Engineering a nanobody against ADP-ribose glycohydrolase OARD1

The target was ADP-ribose glycohydrolase OARD1: MSGLTYREINGDLFKCQRDYSMCHCVAADLRMGRGIAVKFRNKFGQLLNLQRQNVQPGGVAVLQDQQRFIYYLITKKSSWGKPTYELLQSSLIAMRKHMISHQVPKLAMPRIGCGLDGLNWPKVKEIICQVFQADSVELVVYNYVAMK

The starting nanobody, numbered sequentially along its chain, was: QVQLVESGGALVQPGGSLRLSCAASGFTLKILEMRWYRQAPGKEREWVAAILVVIGSTTYEDSVKGRFTISRDDARNTVYLQMNSLKPEDTAVYYCAAITLLSISVGLNNPGGAHWGQGTQVTVSS

Predicted complex (target, then binder):
């Protein structure tokens, strides 16, 4: 029996309640110059802290934001490249390990690896659910909704 | 406990083909990914190919791309490596590895906590 609670909602990820940790995908070069990564860079800063962690593709860099964590899944080497499903899975496993050891119960994310990164969301969702299916965590995926 | 058993290694001539098998048993944790590695004498073990179990996605090291194909038979819990157009530089002991949630993903060549087989020898003699 799975412990995972999984939901997808329409809304602004950056308005999520502060008891949710957050994640997104970035390149190892940490440029964060396109897409949703720009908002993460602008909101959370701390580029030097992220650089000092020296995380390679397949890993995760972590910032603490008060009582929550902001996870930077390193899924490719260069911001001009594309991730692979293998590197995404590896980064998710690394994030899971940090979440378990810090008892992180709630995680909010965009449709990671998709859009500009080009991965197929149904396949990415399968990987996410497989990695977390036995964990007592709540995962919420935010779909951006164009303005009304 | 987890066991991985490789088979199919042999002596072949350059240009030849081989199919390696790796049978997995004893897993209590779900296997997320299967990988092939190789190690030539005096060299570090290097990654060759990988397959993600849940979605079937495959990846290859550049030097084998187009010549090697990784595949998996879910019914037999077995992964294969079809090796075509073999070259002397492909000579190595070939190992399969299984990645579970307990594995440490520190890049393709150093998967800490991975489960490994005993290896099967491939020799491509000129």
């Amino acid at each position: 029996m799975s412990g995972l609670t999984y939901r997808e909602i329409n809304g602004d990820l950056f308005k999520c309640q502060r008891d949710y940790s957050m994640c997104h995908c970035v390149a190892a070069d940490l440029r964060m110059g396109r897409g949703i990564a720009v908002k993460f860079r602008n909101k959370f800063g701390q580029l030097l802290n992220l650089q000092r962690q020296n995380v390679q593709p397949g890993g995760v860099a972590v910032l603490q934001d008060q009582q929550r964590f902001i996870y930077y899944l390193i899924t490719k080497k260069s911001s001009w490249g594309k991730p692979t499903y293998e590197l995404l899975q590896s980064s998710l496993i690394a994030m899971r390990k940090h979440m378990i050891s810090h008892q992180v119960p709630k995680l909010a994310m965009p449709r990671i690896g998709c859009g500009l990164d080009g991965l197929n969301w149904p396949k990415v969702k399968e990987i996410i659910c497989q990695v977390f299916q036995a964990d007592s965590v709540e995962l919420v995926v935010y779909n951006y909704v164009a303005m009304k | 406990q987890v066991q991985l058993v490789e088979s199919g290694g042999a002596l072949v001539q350059p240009g030849g083909s081989l199919r390696l098998s790796c049978a997995a048993s004893g897993f209590t944790l779900k296997i997320l990914e299967m990988r092939w590695y190789r190690q030539a004498p005096g060299k570090e073990r290097e990654w060759v190919a990988a397959i993600l179990v849940v979605i079937g996605s495959t990846t290859y090291e550049d030097s084998v791309k187009g010549r090697f194909t990784i595949s998996r038979d879910d019914a037999r819990n077995t992964v294969y490596l079809q090796m075509n157009s073999l070259k002397p530089e492909d000579t190595a002991v070939y190992y399969c590895a299984a990645i579970t949630l307990l594995s440490i993903s520190v890049g393709l060549n150093n998967p800490g906590g991975a489960h490994w087989g005993q290896g099967t020898q491939v020799t491509v003699s000129s």

All structures and binding outcomes described here were computational predictions, not measurements.

1. Together, p.Leu101Asp, p.Ser103Glu and p.Leu108Gly were predicted to weaken binding greatly relative to the starting design, which remained the reference. In the binder's CDR3 loop, Leu101 had rested against target Arg96 and Val131, Ser103 had made a backbone hydrogen bond to target Lys97, and Leu108 had lacked a stable partner. The mutant could not be placed reliably, so nearby positive charges apparently did not make up for the lost leucine packing.

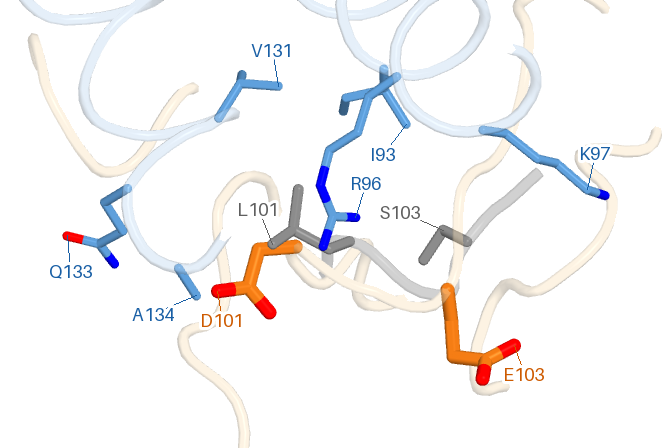
The edits p.Leu101Asp and p.Ser103Glu, with old side chains gray, new ones orange, and target residues including Arg96, Lys97 and Val131 blue. Each close-up shows one of several predicted models, with close polar atoms joined by dashes; a bond that most other predictions lack is treated as absent in the text.

2. For p.Glu33Leu with p.Ser105Arg, the computed outcome against the reference was strongly negative. Binder Glu33, in CDR1, had hydrogen-bonded to target Gln89, and binder Ser105 had lain against target Ser90. No dependable binding arrangement emerged. A leucine side chain cannot form that hydrogen bond, although either edit could have been responsible.

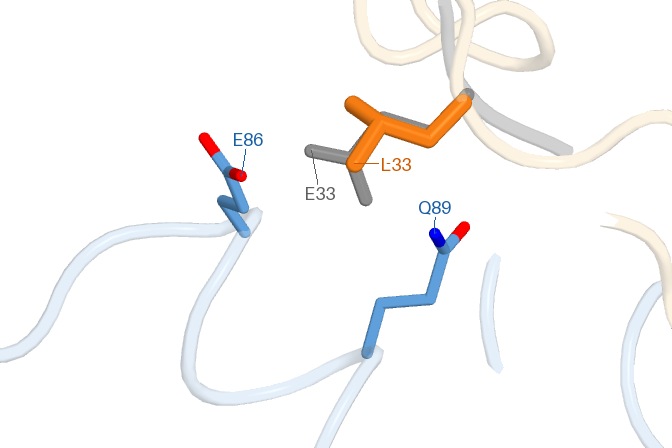
The edit p.Glu33Leu beside target Glu86 and Gln89.

3. With p.Leu32Tyr and p.Thr100Ile, predicted affinity was far lower than that of the reference. Binder Leu32 had packed against target Ile93 and Gln130, while binder Thr100 had only grazed the same isoleucine. Enlarging both may have crowded this patch, but the mutant's placement was too uncertain to tell.

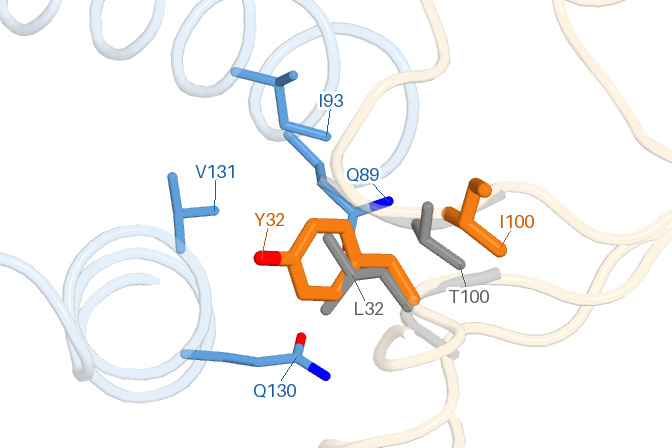
The edits p.Leu32Tyr and p.Thr100Ile near target Ile93 and Gln130.

4. The combination p.Val54Arg, p.Ser57Asp and p.Leu108Arg was modelled as probably a better binder and became the reference. In CDR2, Val54 had touched target Ile127 and Gln130; Arg54 kept the glutamine contact and formed a salt bridge with target Glu126. Binder Asp57 sat more firmly on target Tyr85 than serine had, and Arg108 gave a previously unengaged position a salt bridge to target Glu86. Charge complementarity plausibly helped, though no single edit could be credited.

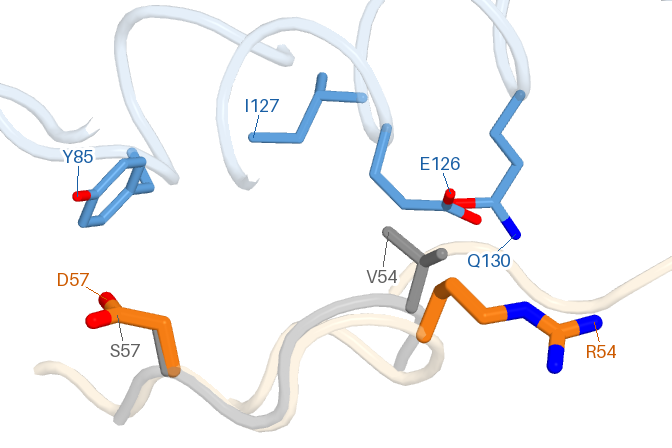
The edits p.Val54Arg and p.Ser57Asp with target Tyr85, Glu126, Ile127 and Gln130.

5. The mutant carrying p.Glu33Lys and p.Leu102Ser was expected to associate with the target about as readily as the reference, and was not kept. Binder Glu33 had lain near the like charge of target Glu86. Lys33 turned this into a salt bridge and hydrogen-bonded to target Gln89 and Ser90, while binder position 102 lost a glancing contact with target Lys97. The contacts did not explain the absence of a gain.

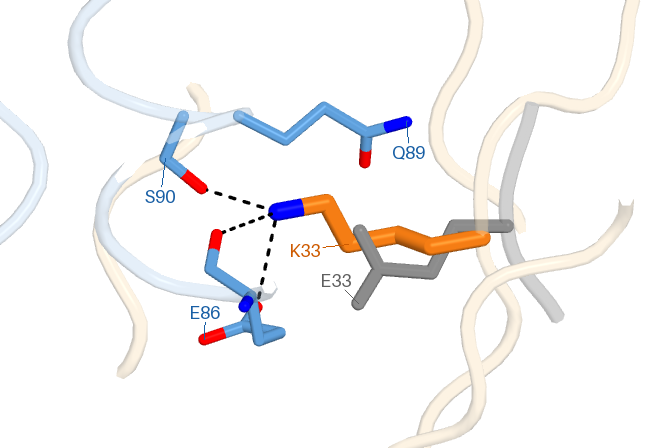
The edit p.Glu33Lys among target Glu86, Gln89 and Ser90.

6. The edits p.Lys30Arg and p.Glu33Ser were predicted to strengthen binding, and both entered the reference. Binder Ser33 preserved the hydrogen bond to target Gln89 without holding a negative charge beside target Glu86. Binder Arg30, like the lysine, only brushed the target. Hydrogen bonds also appeared from binder Leu32 and Arg35 to target Gln89 and Ser90, respectively, suggesting that a small polar residue let its neighbours settle against this helix.

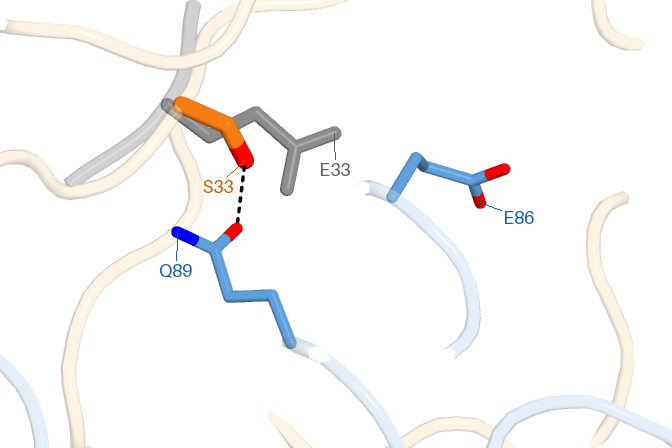
The edit p.Glu33Ser beside target Glu86 and Gln89.

7. For p.Arg54Ala, p.Leu101Asn and p.Val106Pro, the computed comparison with the reference was strongly unfavorable. Binder Ala54 touched target Gln130 but lost the salt bridge to target Glu126, and a bridge between binder Asp57 and target Lys123 also disappeared. Binder Asn101 replaced packing against target Val131 with a hydrogen bond to its backbone. Binder position 106, formerly skimming target Gln56, now engaged target Ser90, apparently without repaying these losses.

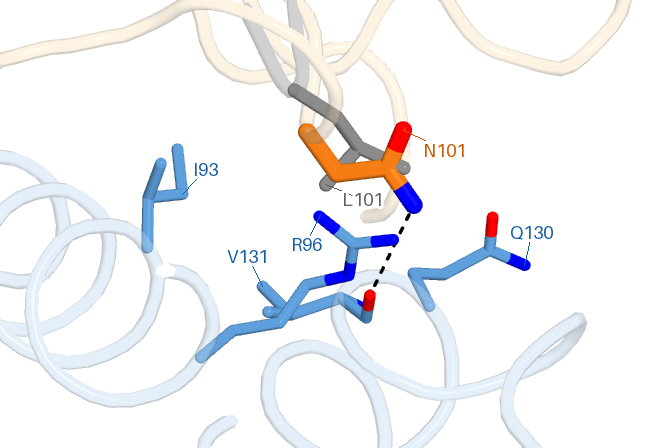
The edit p.Leu101Asn near target Ile93, Arg96, Gln130 and Val131.

8. With p.Arg54Ala and p.Asp57Ser, modelled affinity fell below that of the reference. Binder Ala54 lay against target Gln130 and binder Ser57 stayed on target Tyr85, but the salt bridges to target Glu126 and Lys123 were gone. CDR2 had probably loosened its hold on that helix.

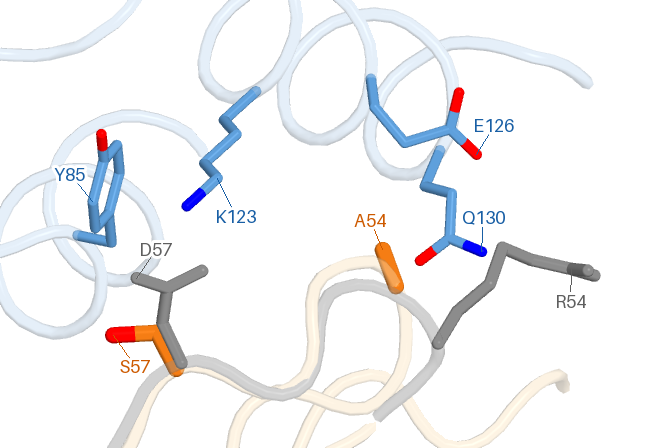
The edits p.Asp57Ser and p.Arg54Ala with target Tyr85, Lys123, Glu126 and Gln130.

9. The pair p.Arg54Ala and p.Leu101Asn was modelled as probably a worse binder than the reference. The salt bridges to target Glu126 and Lys123 were again lost, and binder Asn101 made a backbone hydrogen bond to target Arg96 without reproducing leucine's packing. Mutant 7 differed only by p.Val106Pro and fared worse still, so that proline appeared harmful in this background, perhaps by constraining CDR3.

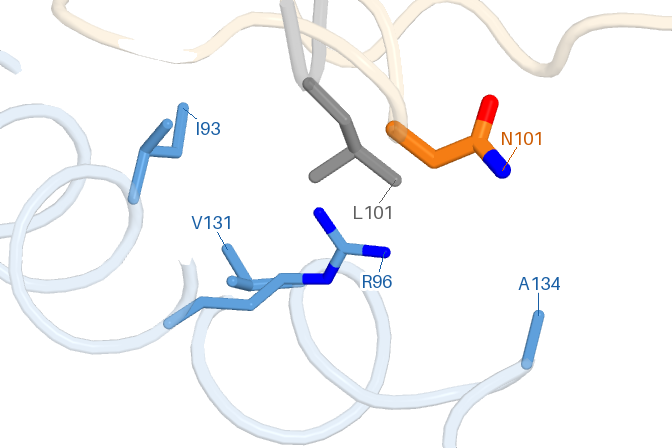
The edit p.Leu101Asn near target Ile93, Arg96, Val131 and Ala134.

10. The mutant bearing p.Arg54Leu and p.Arg108Leu was expected to bind about as readily as the reference, which was retained. The salt bridges from these positions to target Glu126 and Glu86 vanished. However, binder Leu54 packed against target Glu126 and Gln130, binder Leu108 remained on target Leu87, and binder Ser33 gained a hydrogen bond to target Glu86. Such contacts could apparently stand in for the charge pairs.

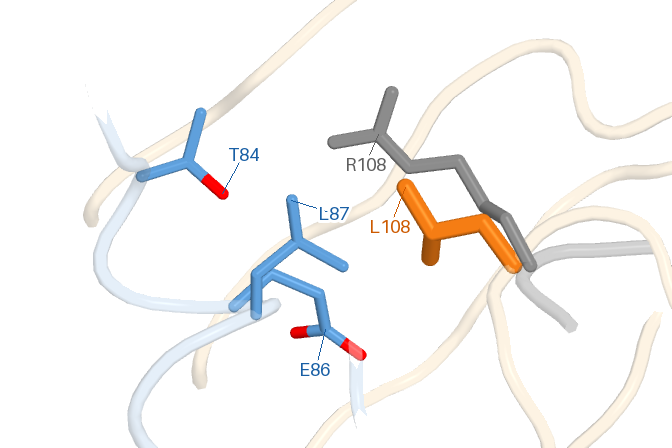
The edit p.Arg108Leu beside target Thr84, Glu86 and Leu87.

11. The predicted effect of p.Arg54Ala with p.Ser103Thr was to weaken binding relative to the reference. Binder Thr103 made a backbone hydrogen bond to target Lys97, which serine had scarcely reached, but the salt bridges to target Glu126 and Lys123 broke again. Alanine at binder position 54 had now accompanied a decline with several different partners, suggesting that it was too small to compensate as leucine might.

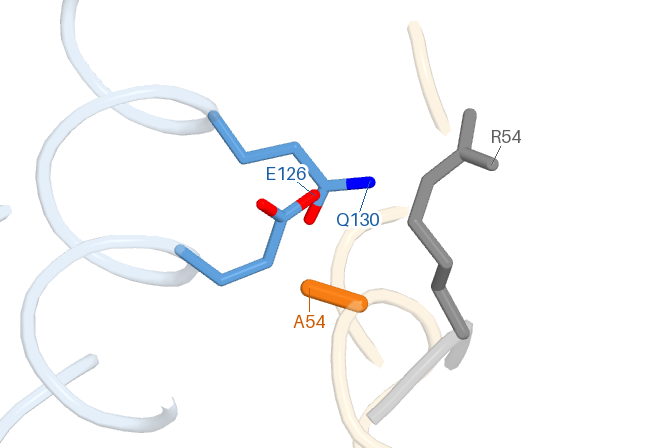
The edit p.Arg54Ala beside target Glu126 and Gln130.

12. Computed against the reference, p.Arg54Ile with p.Asp57Phe was strongly negative for binding. Binder Ile54 rested on target Glu126 and Gln130, and binder Phe57 on target Thr84 and Tyr85, but neither could keep its predecessor's salt bridge. Binder Thr59 also lost contact with target Thr84. Since leucine had been tolerated at position 54, isoleucine's branching near the backbone or the bulk of the new ring may have mattered.

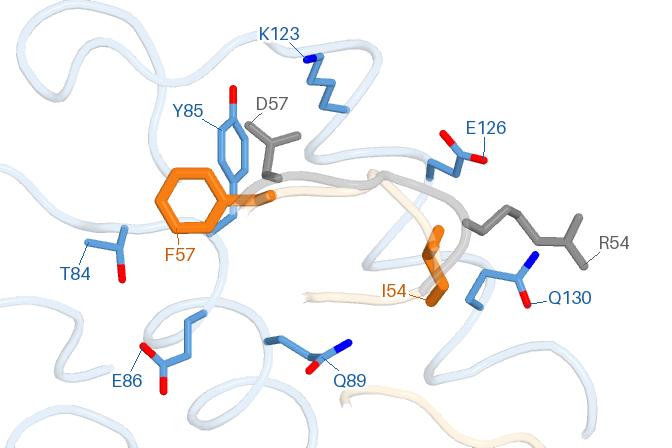
The edits p.Asp57Phe and p.Arg54Ile with target Thr84, Tyr85, Lys123 and Glu126.

13. With p.Ser33Ile and p.Leu101Pro, predicted affinity was far below that of the reference, and no trustworthy complex was obtained. Isoleucine lacked the hydroxyl with which binder Ser33 could bond to target Gln89. Proline removed the leucine that had covered target Arg96 and Val131 and made a backbone hydrogen bond to target Lys97. Either loss could have contributed.

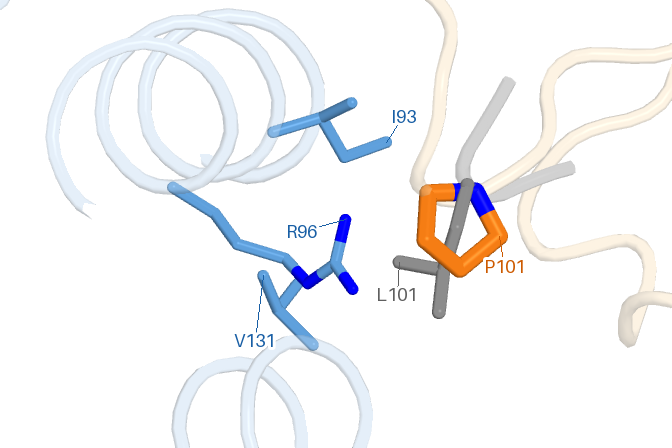
The edit p.Leu101Pro near target Ile93, Arg96 and Val131.

14. The pair p.Asp57Ser and p.Ser105Phe was modelled as probably a better binder and became the reference. Binder Ser105 had touched target Gly58, whereas Phe105 lay across target Ser90 and Ile93. The restored binder Ser57 stayed on target Tyr85 but gave up the salt bridge to target Lys123, and framework Trp47 gained contact with target Glu86. Covering a partly hydrophobic helix face with an aromatic ring plausibly outweighed the lost charge pair.

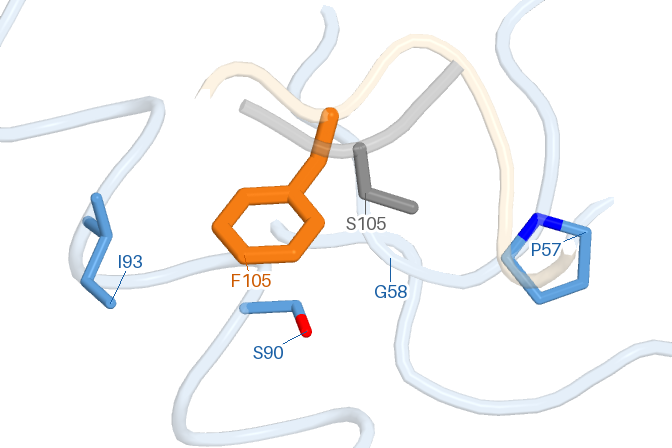
The edit p.Ser105Phe with target Pro57, Gly58, Ser90 and Ile93.

15. The mutant carrying p.Leu101Pro and p.Arg108Leu was expected to associate far less readily than the reference. Binder Pro101 still met target Arg96 but lost the contacts with target Val131 and Lys97. Binder Leu108 kept target Leu87 while surrendering arginine's hydrogen bond to target Thr84 and salt bridge to target Glu86. Because Leu108 had been tolerated in mutant 10, proline was the likelier cause.

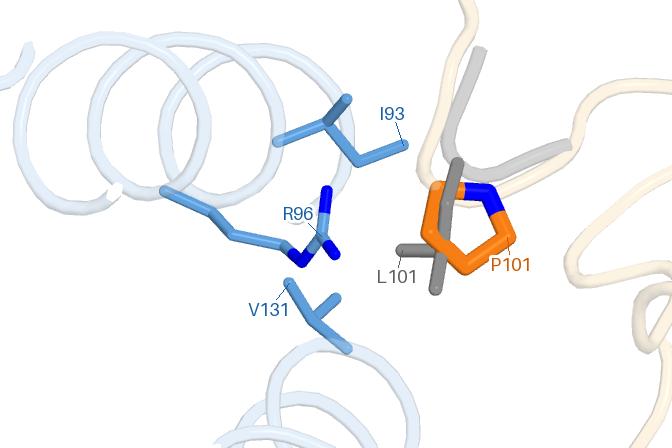
The edit p.Leu101Pro beside target Ile93, Arg96 and Val131.

16. Together, p.Leu101Pro and p.Arg108Pro were predicted to weaken binding greatly relative to the reference. Binder Pro101 again held only target Arg96, and binder Pro108 kept none of arginine's contacts with target Thr84, Glu86 and Leu87. Proline restricts the backbone and lacks an amide hydrogen, so these edits may also have distorted CDR3.

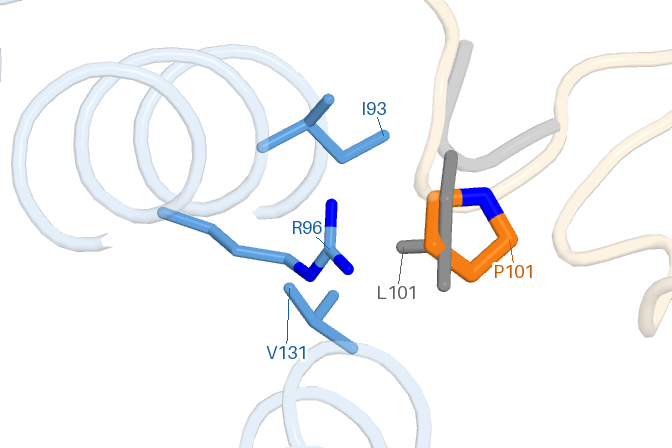
Target Ile93, Arg96 and Val131 around the edit p.Leu101Pro.

17. For p.Arg54Glu with p.Gly107Val, the computed outcome against the reference was sharply negative, and the binder's position was unresolved. Glutamate would be expected to repel target Glu126, arginine's former partner. Binder Gly107 had only skimmed target Gln56 and Pro57, but valine may have denied the loop needed flexibility.

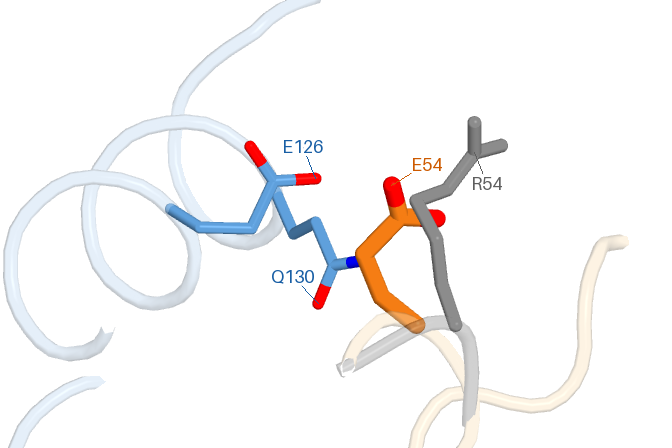
The edit p.Arg54Glu near target Glu126 and Gln130, with the mutant laid onto the earlier design's pose.

18. With p.Ala50Arg and p.Arg54Thr, predicted affinity was far lower than that of the reference. Binder Ala50, in CDR2, had sat against target Glu86, where arginine may have been too large despite its complementary charge. Binder Thr54 could not keep the salt bridge to target Glu126. No reliable complex was available to check either explanation.

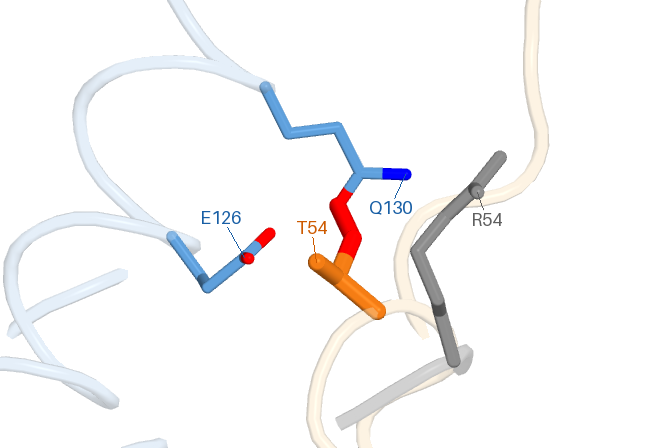
The edit p.Arg54Thr beside target Glu126 and Gln130.

Mutant 14 was the best design overall, with a confidently modelled interface and far better predicted binding than the start. It carried p.Lys30Arg, p.Glu33Ser, p.Val54Arg, p.Ser105Phe and p.Leu108Arg, position 57 having returned to serine.

Its sequence was: QVQLVESGGALVQPGGSLRLSCAASGFTLRILSMRWYRQAPGKEREWVAAILVRIGSTTYEDSVKGRFTISRDDARNTVYLQMNSLKPEDTAVYYCAAITLLSIFVGRNNPGGAHWGQGTQVTVSS

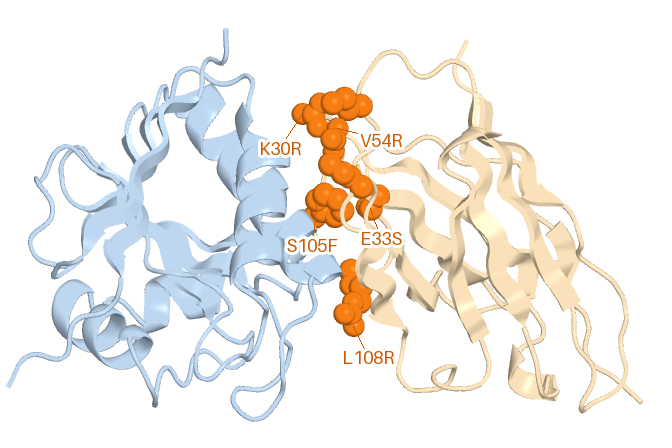
The whole final complex, with the target pale blue, the binder pale orange, and side chains that differ from the start as orange spheres.

The predictions favored hydrophobic cover for the target's helices: binder Leu32 and Phe105 on target Ile93, binder Leu52 and Ile55 on target Ile127, and binder Leu101 on target Arg96 and Val131, with CDR3 backbone hydrogen bonds to target Lys97. They also favored arginines at binder positions 35 and 108 facing target Glu86, and at 54 facing target Glu126, although leucines at 54 and 108 together were tolerated. Small polar side chains suited binder position 33, beside target Gln89, and position 57, on target Tyr85.

Because edits came in groups, the warnings were inferences. The predictions disfavored replacing binder Leu101 with aspartate, asparagine or proline; placing a short, acidic or beta-branched residue at 54; making 33 hydrophobic; adding bulk at 32, 50 or 57; and introducing proline at the CDR3 positions tried.